The target is a universal stress protein from Nocardioides pantholopis.

Target sequence: MKLILIGIDGSTTASAAATRAADLASRYGARLHVVCVHRPDSEGRGRVSDAERALAVVQEERARLLAFHDDITIDALPGRPAEVLVEQAADLDADLVVVGNRRLQSPLRGLGSIAGAVTHHAECDVYVVHTT

Starting minibinder sequence: SRYRRYRELKERLEELLRERLPGYKPDVLYDRDPSGNEYLLIYLARTSDALSAEEIARVVREVAPEYEVEKMMRRGDEVYFKFIRRRRPLQ

A model of the two together, with the target as the first chain:
Amino acid sequence: MKLILIGIDGSTTASAAATRAADLASRYGARLHVVCVHRPDSEGRGRVSDAERALAVVQEERARLLAFHDDITIDALPGRPAEVLVEQAADLDADLVVVGNRRLQSPLRGLGSIAGAVTHHAECDVYVVHTT
Amino acid sequence: SRYRRYRELKERLEELLRERLPGYKPDVLYDRDPSGNEYLLIYLARTSDALSAEEIARVVREVAPEYEVEKMMRRGDEVYFKFIRRRRPLQ
């Protein structure tokens, strides 16, 4: 196992999943790649917006995760979270994609939309971290 | 994939900017807008007082000649550049 990919959004659910991913990366001597996906820029406005906020999110998460693992890379990318994560996993030849999943009220609904889409479409193993 | 050129540029630009501008910590990002324009966003956090915006533009031209500067601004201790991908071949 050489590369683990984790998607984050600044929530405690995503941070819990990222901690689990960092622990796994440390145990396998793998690189942890941390991505925050944001909405694309507005047409022609020229303002720095969601990209800058996503950068801050991944920078803060990397700083926190260094307590658990030392080989961490980050990126902030425009698009839809599940689509971007699946594409990044393929582009980087990731061995594992880690996603958080908030526990649902109904036992008939096991996975959130992002976790479900990543699990369905990823060409590598997917690790779903269930959180409270 | 559509991210291969960006990943190549990010790795190379960050490496060269760290090497040539040691007073700055670079972060290179990719963005696009609804019209299909593609952008490189370069954030440079100052770690010393050394400065040359011209050197930053020169490094980008060397590595990513298909991109040209659209916007530059200073935001506290950070310098921000936005580069837009040209839609015509280079001359």

All structures and binding outcomes here come from predicting and scoring complexes, and none is measured.

Round 1. What happens with glutamate in place of the binder's Val28, a first-strand residue with no consistent target contact?

Result: Predicted affinity falls sharply, and the complex can no longer be modelled reliably. Contacts do not explain this, though a charge may unsettle a strand suited to valine. The starting design remains the parent sequence, the best so far, on which each round builds.

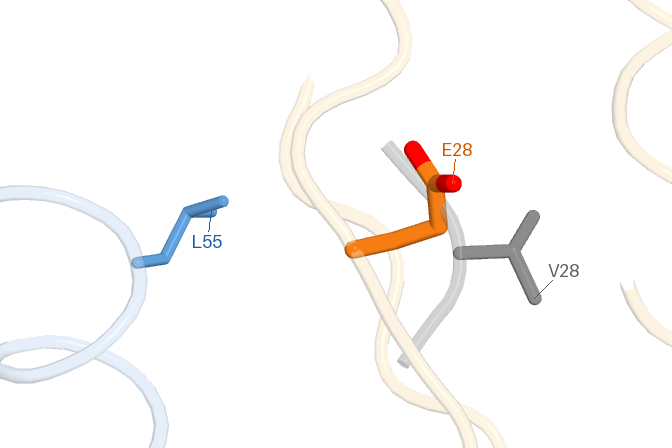
Glutamate (orange) in place of binder Val28 (gray), overlaid on the parent pose, with target Leu55 (blue). These views use one predicted model apiece and draw its polar contacts as dashes; some don't hold up in repeat predictions, and the text doesn't count them.

Round 2. The binder's Lys10 grazes target Ile74 and Asp75, its Tyr30 rests on target Pro78, and its Arg75 forms a salt bridge with target Glu52. What follows from asparagine in place of Lys10, phenylalanine in place of Tyr30 and glutamine in place of Arg75?

Result: The variant is far inferior by the score and is dropped. Its placement on the target is uncertain. Removing the charge that pairs with Glu52 may contribute, but the mutations cannot be judged separately.

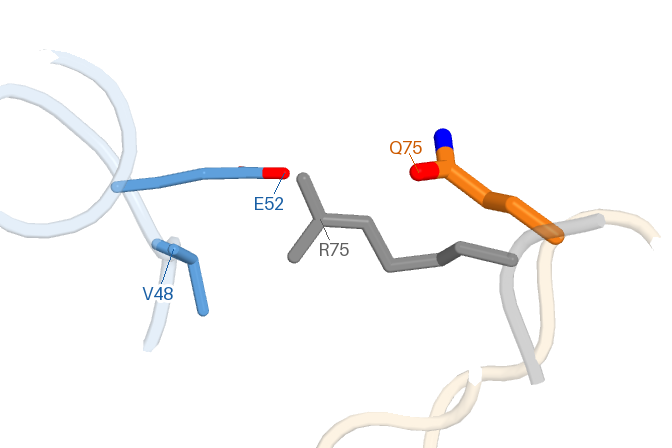
Glutamine in place of binder Arg75, overlaid on the parent pose, with target Val48 and Glu52.

Round 3. Binder Arg32 lies against target Pro78 and shares a backbone hydrogen bond with target Asp41. How does lysine in place of Arg32 fare?

Result: Predicted affinity is essentially unchanged, and the parent sequence stays. Lysine keeps both contacts, presumably because the hydrogen bond uses only main-chain atoms and either long side chain can reach the proline.

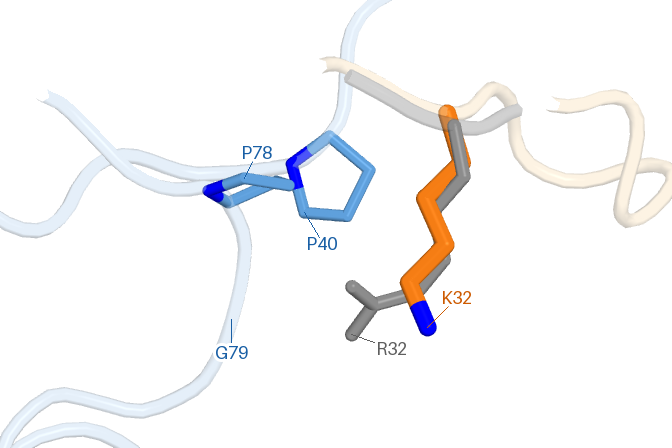
Lysine in place of binder Arg32, with target Pro40, Pro78 and Gly79.

Round 4. The binder's Arg7, Tyr30 and Pro34 touch target Leu92, Pro78 and Ser42, respectively. What comes of asparagine in place of Arg7, methionine in place of Tyr30 and serine in place of Pro34?

Result: Predicted affinity rises, and all three mutations enter the parent sequence. Asn7 stays against Leu92 and adds a hydrogen bond to target Gln88, Met30 still covers Pro78, and Ser34 brushes target Asp41 and Glu43. Binder Arg2 gains a salt bridge to target Glu83 and binder Lys10 a hydrogen bond to the backbone of target Ile74, while binder Arg32 leaves Pro78. The binder's first helix may be better seated, but no single mutation can take the credit.

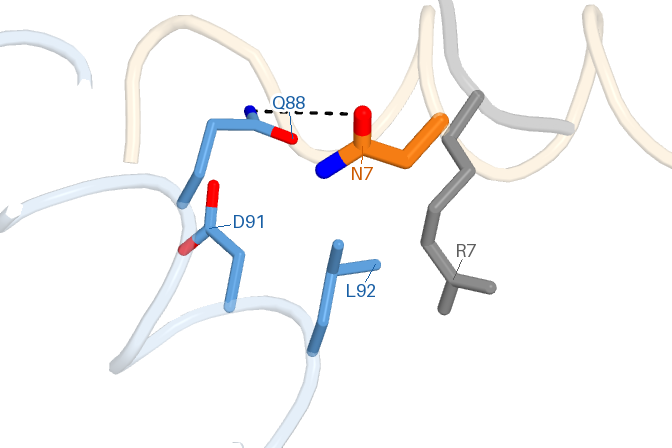
Asparagine in place of binder Arg7, with target Gln88, Asp91 and Leu92.

Round 5. Binder Arg2, just ahead of the first helix, pairs with Glu83 and Glu87 on a target helix. What does aspartate in place of Arg2 do?

Result: It is predicted to weaken binding and is set aside. Both salt bridges vanish, and Asp2 only skims target Asp91. Binder Tyr3 and Arg4 gain hydrogen bonds to Asp91, apparently too little to make up for putting a short acid beside an acidic patch.

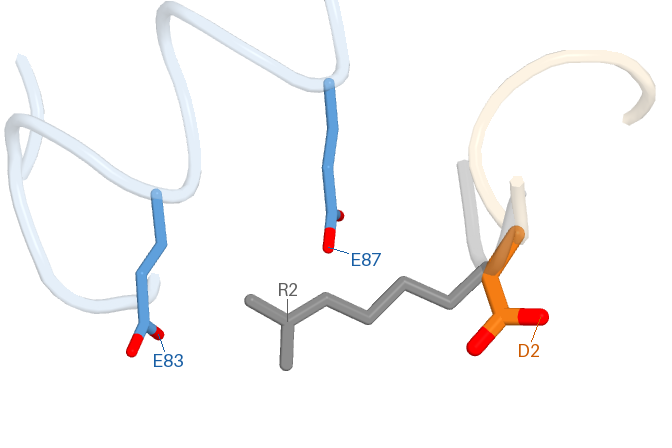
Aspartate in place of binder Arg2, with target Glu83 and Glu87.

Round 6. On the binder's first helix, Tyr6 lies across target Asp75 and Leu77 and hydrogen-bonds to the aspartate. How does arginine in place of Tyr6 compare?

Result: The modelled interaction gets weaker, so tyrosine stays. Arg6 keeps the Leu77 contact, forms a salt bridge with Asp75 and bonds to the backbone of target Ala76, but binder Lys10 loses its own bridge to Asp75. The two positive side chains may compete for one carboxylate.

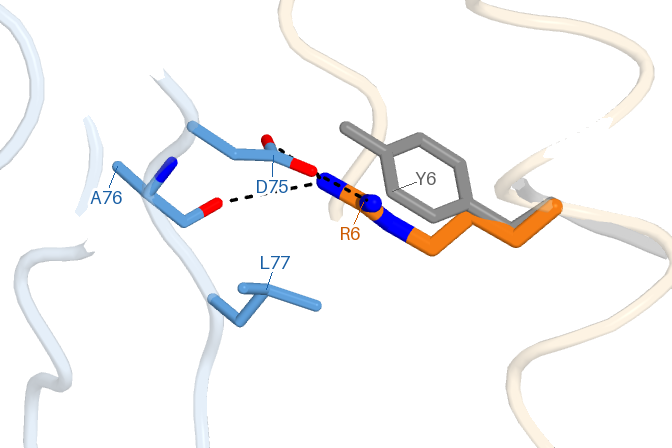
Arginine in place of binder Tyr6, with target Asp75, Ala76 and Leu77.

Round 7. Binder Lys10 holds target Ile74 and Asp75, binder Tyr43 leans on target Glu52 and Leu55, and binder Arg75 pairs with Glu52. What is the effect of arginine in place of Lys10, phenylalanine in place of Tyr43 and glycine in place of Arg75?

Result: Predicted affinity is much lower, and the parent sequence stands. No dependable binding arrangement emerges. Glycine cannot make the salt bridge and may loosen its strand, although either of the other mutations could also be responsible.

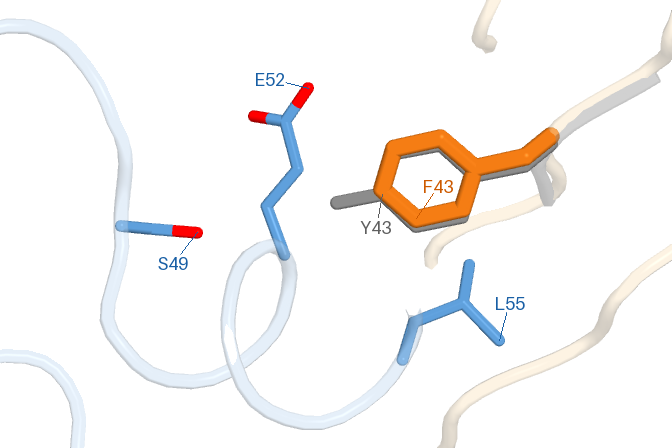
Phenylalanine in place of binder Tyr43, overlaid on the parent pose, with target Ser49, Glu52 and Leu55.

Round 8. The binder's Leu17 has no regular target partner, its Val28 grazes target Asp75, and its Arg75 bridges to target Glu52. What about phenylalanine in place of Leu17, methionine in place of Val28 and glutamate in place of Arg75?

Result: This combination is inferior by the score and is not kept. Phe17 makes no lasting contact, Met28 makes only faint ones, and both Glu75 and binder Tyr43 are out of touch with Glu52. Repulsion between the glutamates is a plausible cause, though it is not tested alone.

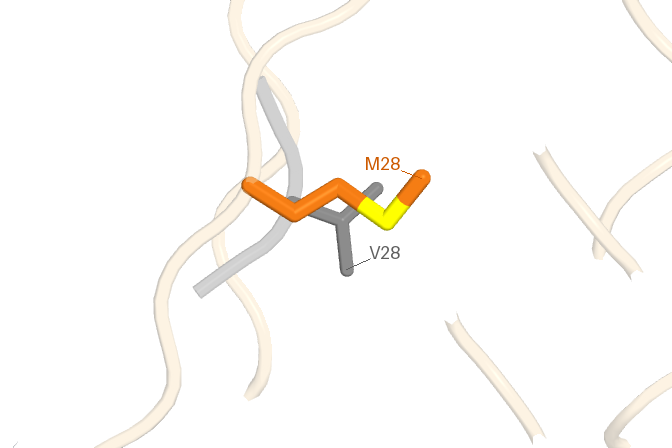
Methionine in place of binder Val28, with no target residue near enough to draw.

Round 9. Binder Lys10 reaches a target strand, making a salt bridge with Asp75 and a hydrogen bond to the Ile74 backbone. What happens with histidine in place of Lys10?

Result: The modelled interaction gets far weaker, and lysine is retained. The prediction cannot place the binder with confidence. Histidine is shorter and mostly neutral, so it probably cannot reproduce those bonds.

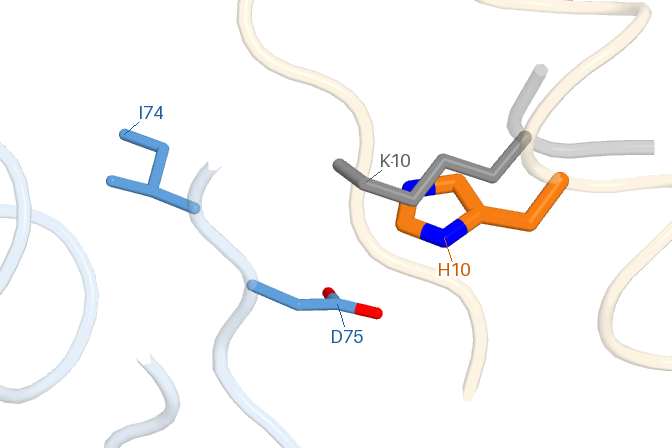
Histidine in place of binder Lys10, overlaid on the parent pose, with target Ile74 and Asp75.

Round 10. Binder Tyr3 nestles against target Leu77, Val84 and Glu87 and hydrogen-bonds to the backbone of target Pro78. Binder Lys10 engages target Ile74 and Asp75, and binder Tyr43 meets target Glu52 and Leu55. How do phenylalanine in place of Tyr3, isoleucine in place of Lys10 and tryptophan in place of Tyr43 fare together?

Result: Predicted affinity falls steeply, and the set is discarded. There is no trustworthy complex to inspect. Losing lysine may be enough, so the effects of the missing Tyr3 hydroxyl and the larger ring at position 43 remain unknown.

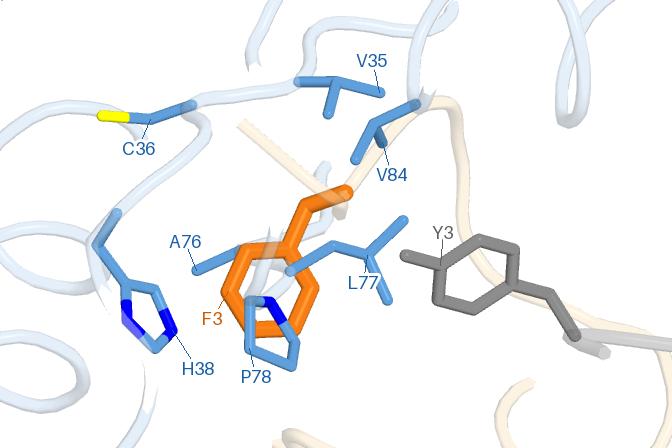
Phenylalanine in place of binder Tyr3, overlaid on the parent pose, with target residues including Leu77, Pro78 and Val84.

Round 11. Besides its bonds to target Ile74 and Asp75, binder Lys10 lies closely against Asp75. What does methionine in place of Lys10 do?

Result: The mutation is predicted to weaken binding greatly and is rejected. Again the binder's position is unresolved. Methionine is long and flexible like lysine, which suggests that the charged, hydrogen-bonding tip is what matters.

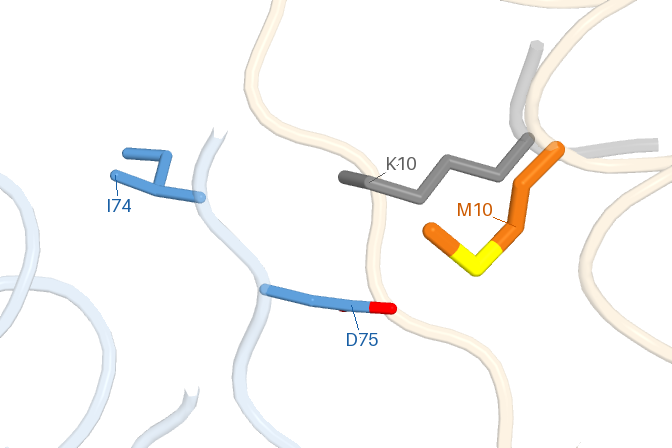
Methionine in place of binder Lys10, overlaid on the parent pose, with target Ile74 and Asp75.

Round 12. Binder Tyr6 contacts target Asp75 and Leu77, binder Leu29 sits against target Leu55 and Ala76, and binder Leu41 brushes target Ala51. What follows from histidine in place of Tyr6, methionine in place of Leu29 and asparagine in place of Leu41?

Result: By the score this variant is far inferior, and the parent sequence is unchanged. Its docking is too uncertain to read. A smaller ring at position 6 or a polar group on the second strand could be costly, but neither is isolated.

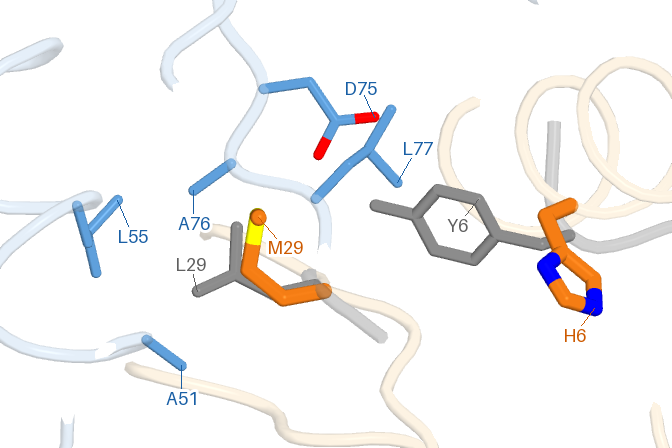
Methionine in place of binder Leu29 and histidine in place of binder Tyr6, overlaid on the parent pose, with target Ala51, Leu55, Asp75, Ala76 and Leu77.

Round 13. Tyr80, on the binder's fourth strand, touches target Val48 in the starting design but has no stable contact in the parent sequence. How does leucine in place of Tyr80 compare?

Result: Predicted affinity is higher, and Leu80 joins the parent sequence. It lightly touches target Glu52, while binder Asp31 stops pressing against target Asp41. Easing that meeting of two acids might help, but such small contact changes give no firm explanation.

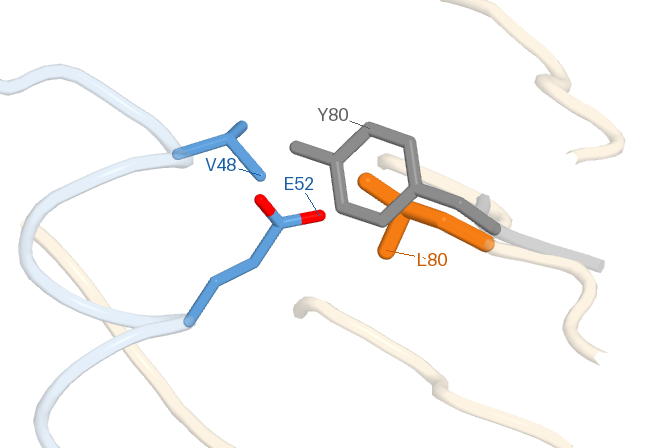
Leucine in place of binder Tyr80, with target Val48 and Glu52.

Round 14. Binder Tyr6 bonds to target Asp75 and touches target Leu77, binder Met30 covers target Leu77 and Pro78, and binder Arg32 pairs its backbone with target Asp41. What comes of phenylalanine in place of Tyr6, leucine in place of Met30 and serine in place of Arg32?

Result: Predicted affinity falls, and none is carried forward. Leu30 and Ser32 preserve their predecessors' contacts, whereas Phe6 keeps Leu77 but loses Asp75. The missing hydroxyl is the likeliest cause, though the other mutations may contribute.

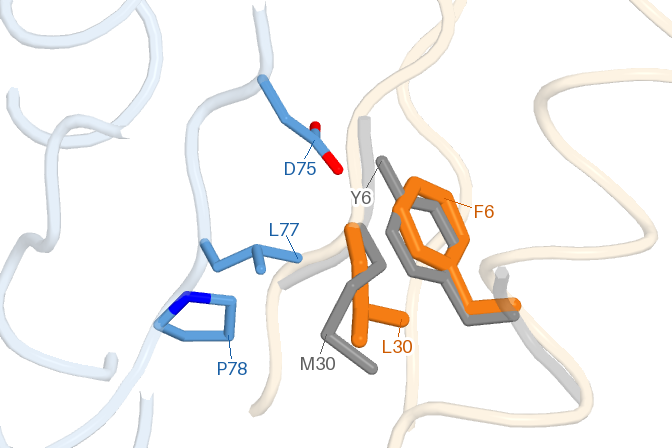
Leucine in place of binder Met30 and phenylalanine in place of binder Tyr6, with target Asp75, Leu77 and Pro78.

Round 15. Leu41, on the binder's second strand, only just reaches target Ala51. What is the effect of phenylalanine in place of Leu41?

Result: The modelled interaction gets weaker, and leucine stays. The ring gains a contact with Val48 in a target loop, so the contacts do not account for the loss. Its bulk may fit poorly there.

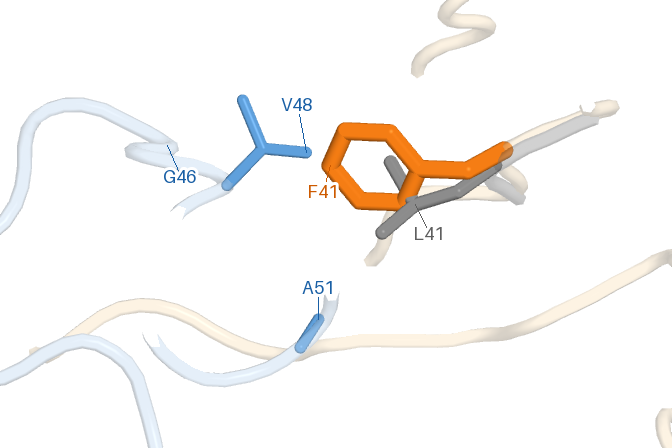
Phenylalanine in place of binder Leu41, with target Gly46, Val48 and Ala51.

Round 16. Leu29, on the binder's first strand, makes hydrophobic contact with target Leu55 and Ala76. What happens with alanine in place of Leu29?

Result: This mutation is predicted to strengthen binding and enters the parent sequence. Ala29 merely grazes target Leu55, Asp75 and Ala76. However, binder Asp27 trades its contact with Leu55 for a salt bridge to target Arg62, and binder Asp31 and Arg32 settle against target Ala51 and Pro78, respectively. Binder Tyr43 lets go of target Glu52. A smaller side chain may allow the whole strand to fit more closely.

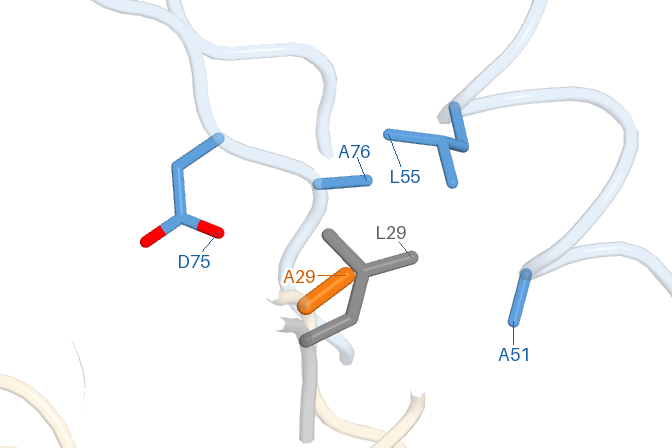
Alanine in place of binder Leu29, with target Ala51, Leu55, Asp75 and Ala76.

Round 17. Arg18, on the binder's first helix, has no persistent contact with the target. How does alanine in place of Arg18 fare?

Result: Predicted affinity is lower, so arginine remains. Alanine has no target partner either, and the contacts offer no explanation. An effect on the binder's fold or overall charge is possible.

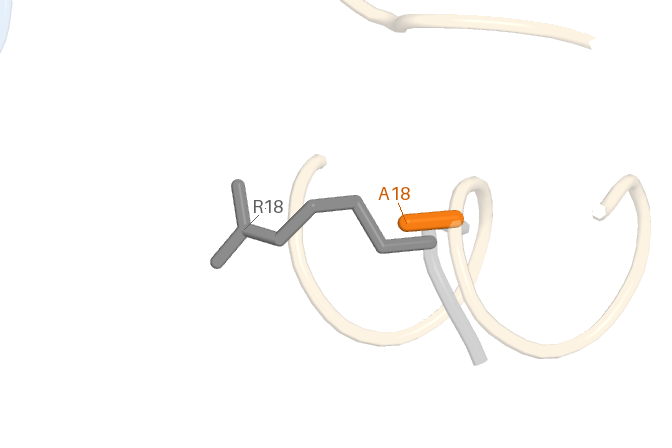
Alanine in place of binder Arg18, with no target residue near enough to draw.

Round 18. Asp33, at the end of the binder's first strand, rests against target Asp41. What does asparagine in place of Asp33 do?

Result: The variant is inferior by the score and is not adopted. Asn33 keeps the contact, while binder Arg2 loses its close packing against target Glu87. Removing an acid beside another acid might seem helpful, and the local contacts leave the loss unexplained.

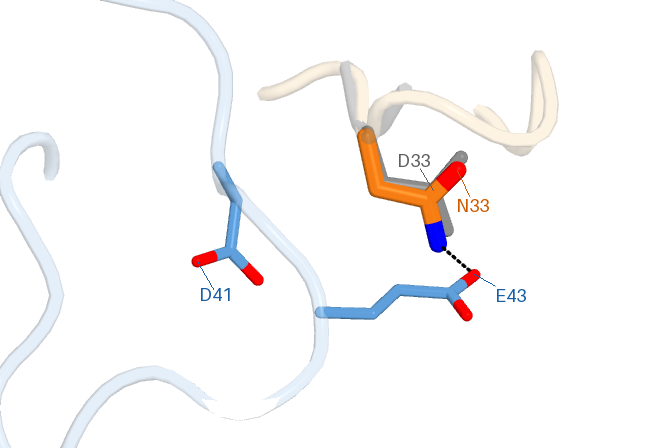
Asparagine in place of binder Asp33, with target Asp41 and Glu43.

The best design overall comes from round 16. It carries Asn7, Ala29, Met30, Ser34 and Leu80, its interface is confidently modelled, and its predicted affinity is far higher than that of the starting design.

Final sequence: SRYRRYNELKERLEELLRERLPGYKPDVAMDRDSSGNEYLLIYLARTSDALSAEEIARVVREVAPEYEVEKMMRRGDEVLFKFIRRRRPLQ

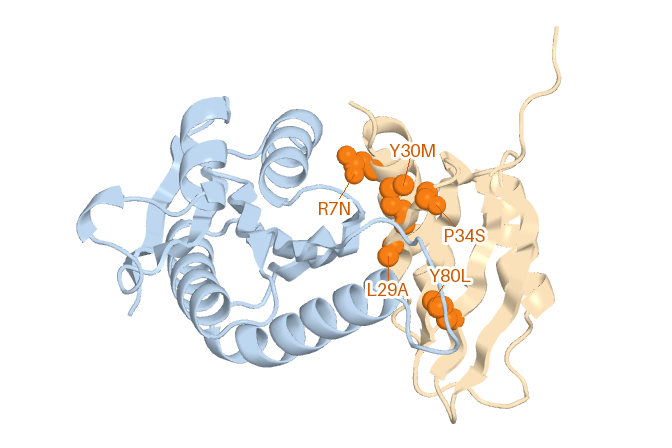
The final complex, with the target pale blue, the binder pale orange and side chains that differ from the start as orange spheres.

The predictions favor a binder whose first helix grips the target strand from Ile74 to Pro78. The strongest evidence is for lysine at binder position 10, bonding to target Ile74 and Asp75. Tyrosine at position 6 offers both a ring for target Leu77 and a hydroxyl for Asp75, and arginine at position 2 complements target Glu83 and Glu87. Binder Tyr3, Asn7, Met30 and Tyr43 also contribute contacts, and binder Arg75 pairs with target Glu52, although these positions are changed only in combination.

Along the binder's sheet, the predictions favor modest size: alanine over leucine at position 29, and leucine over the aromatic residues tried at 41 and 80. Position 32 bonds to target Asp41 through its backbone and accepts lysine as well as arginine. The changes to avoid, by these predictions, are an acid at binder position 2 or 28, an uncharged residue at 10, an arginine at 6 that may compete with Lys10, and, for less clear reasons, alanine at 18 or asparagine at 33.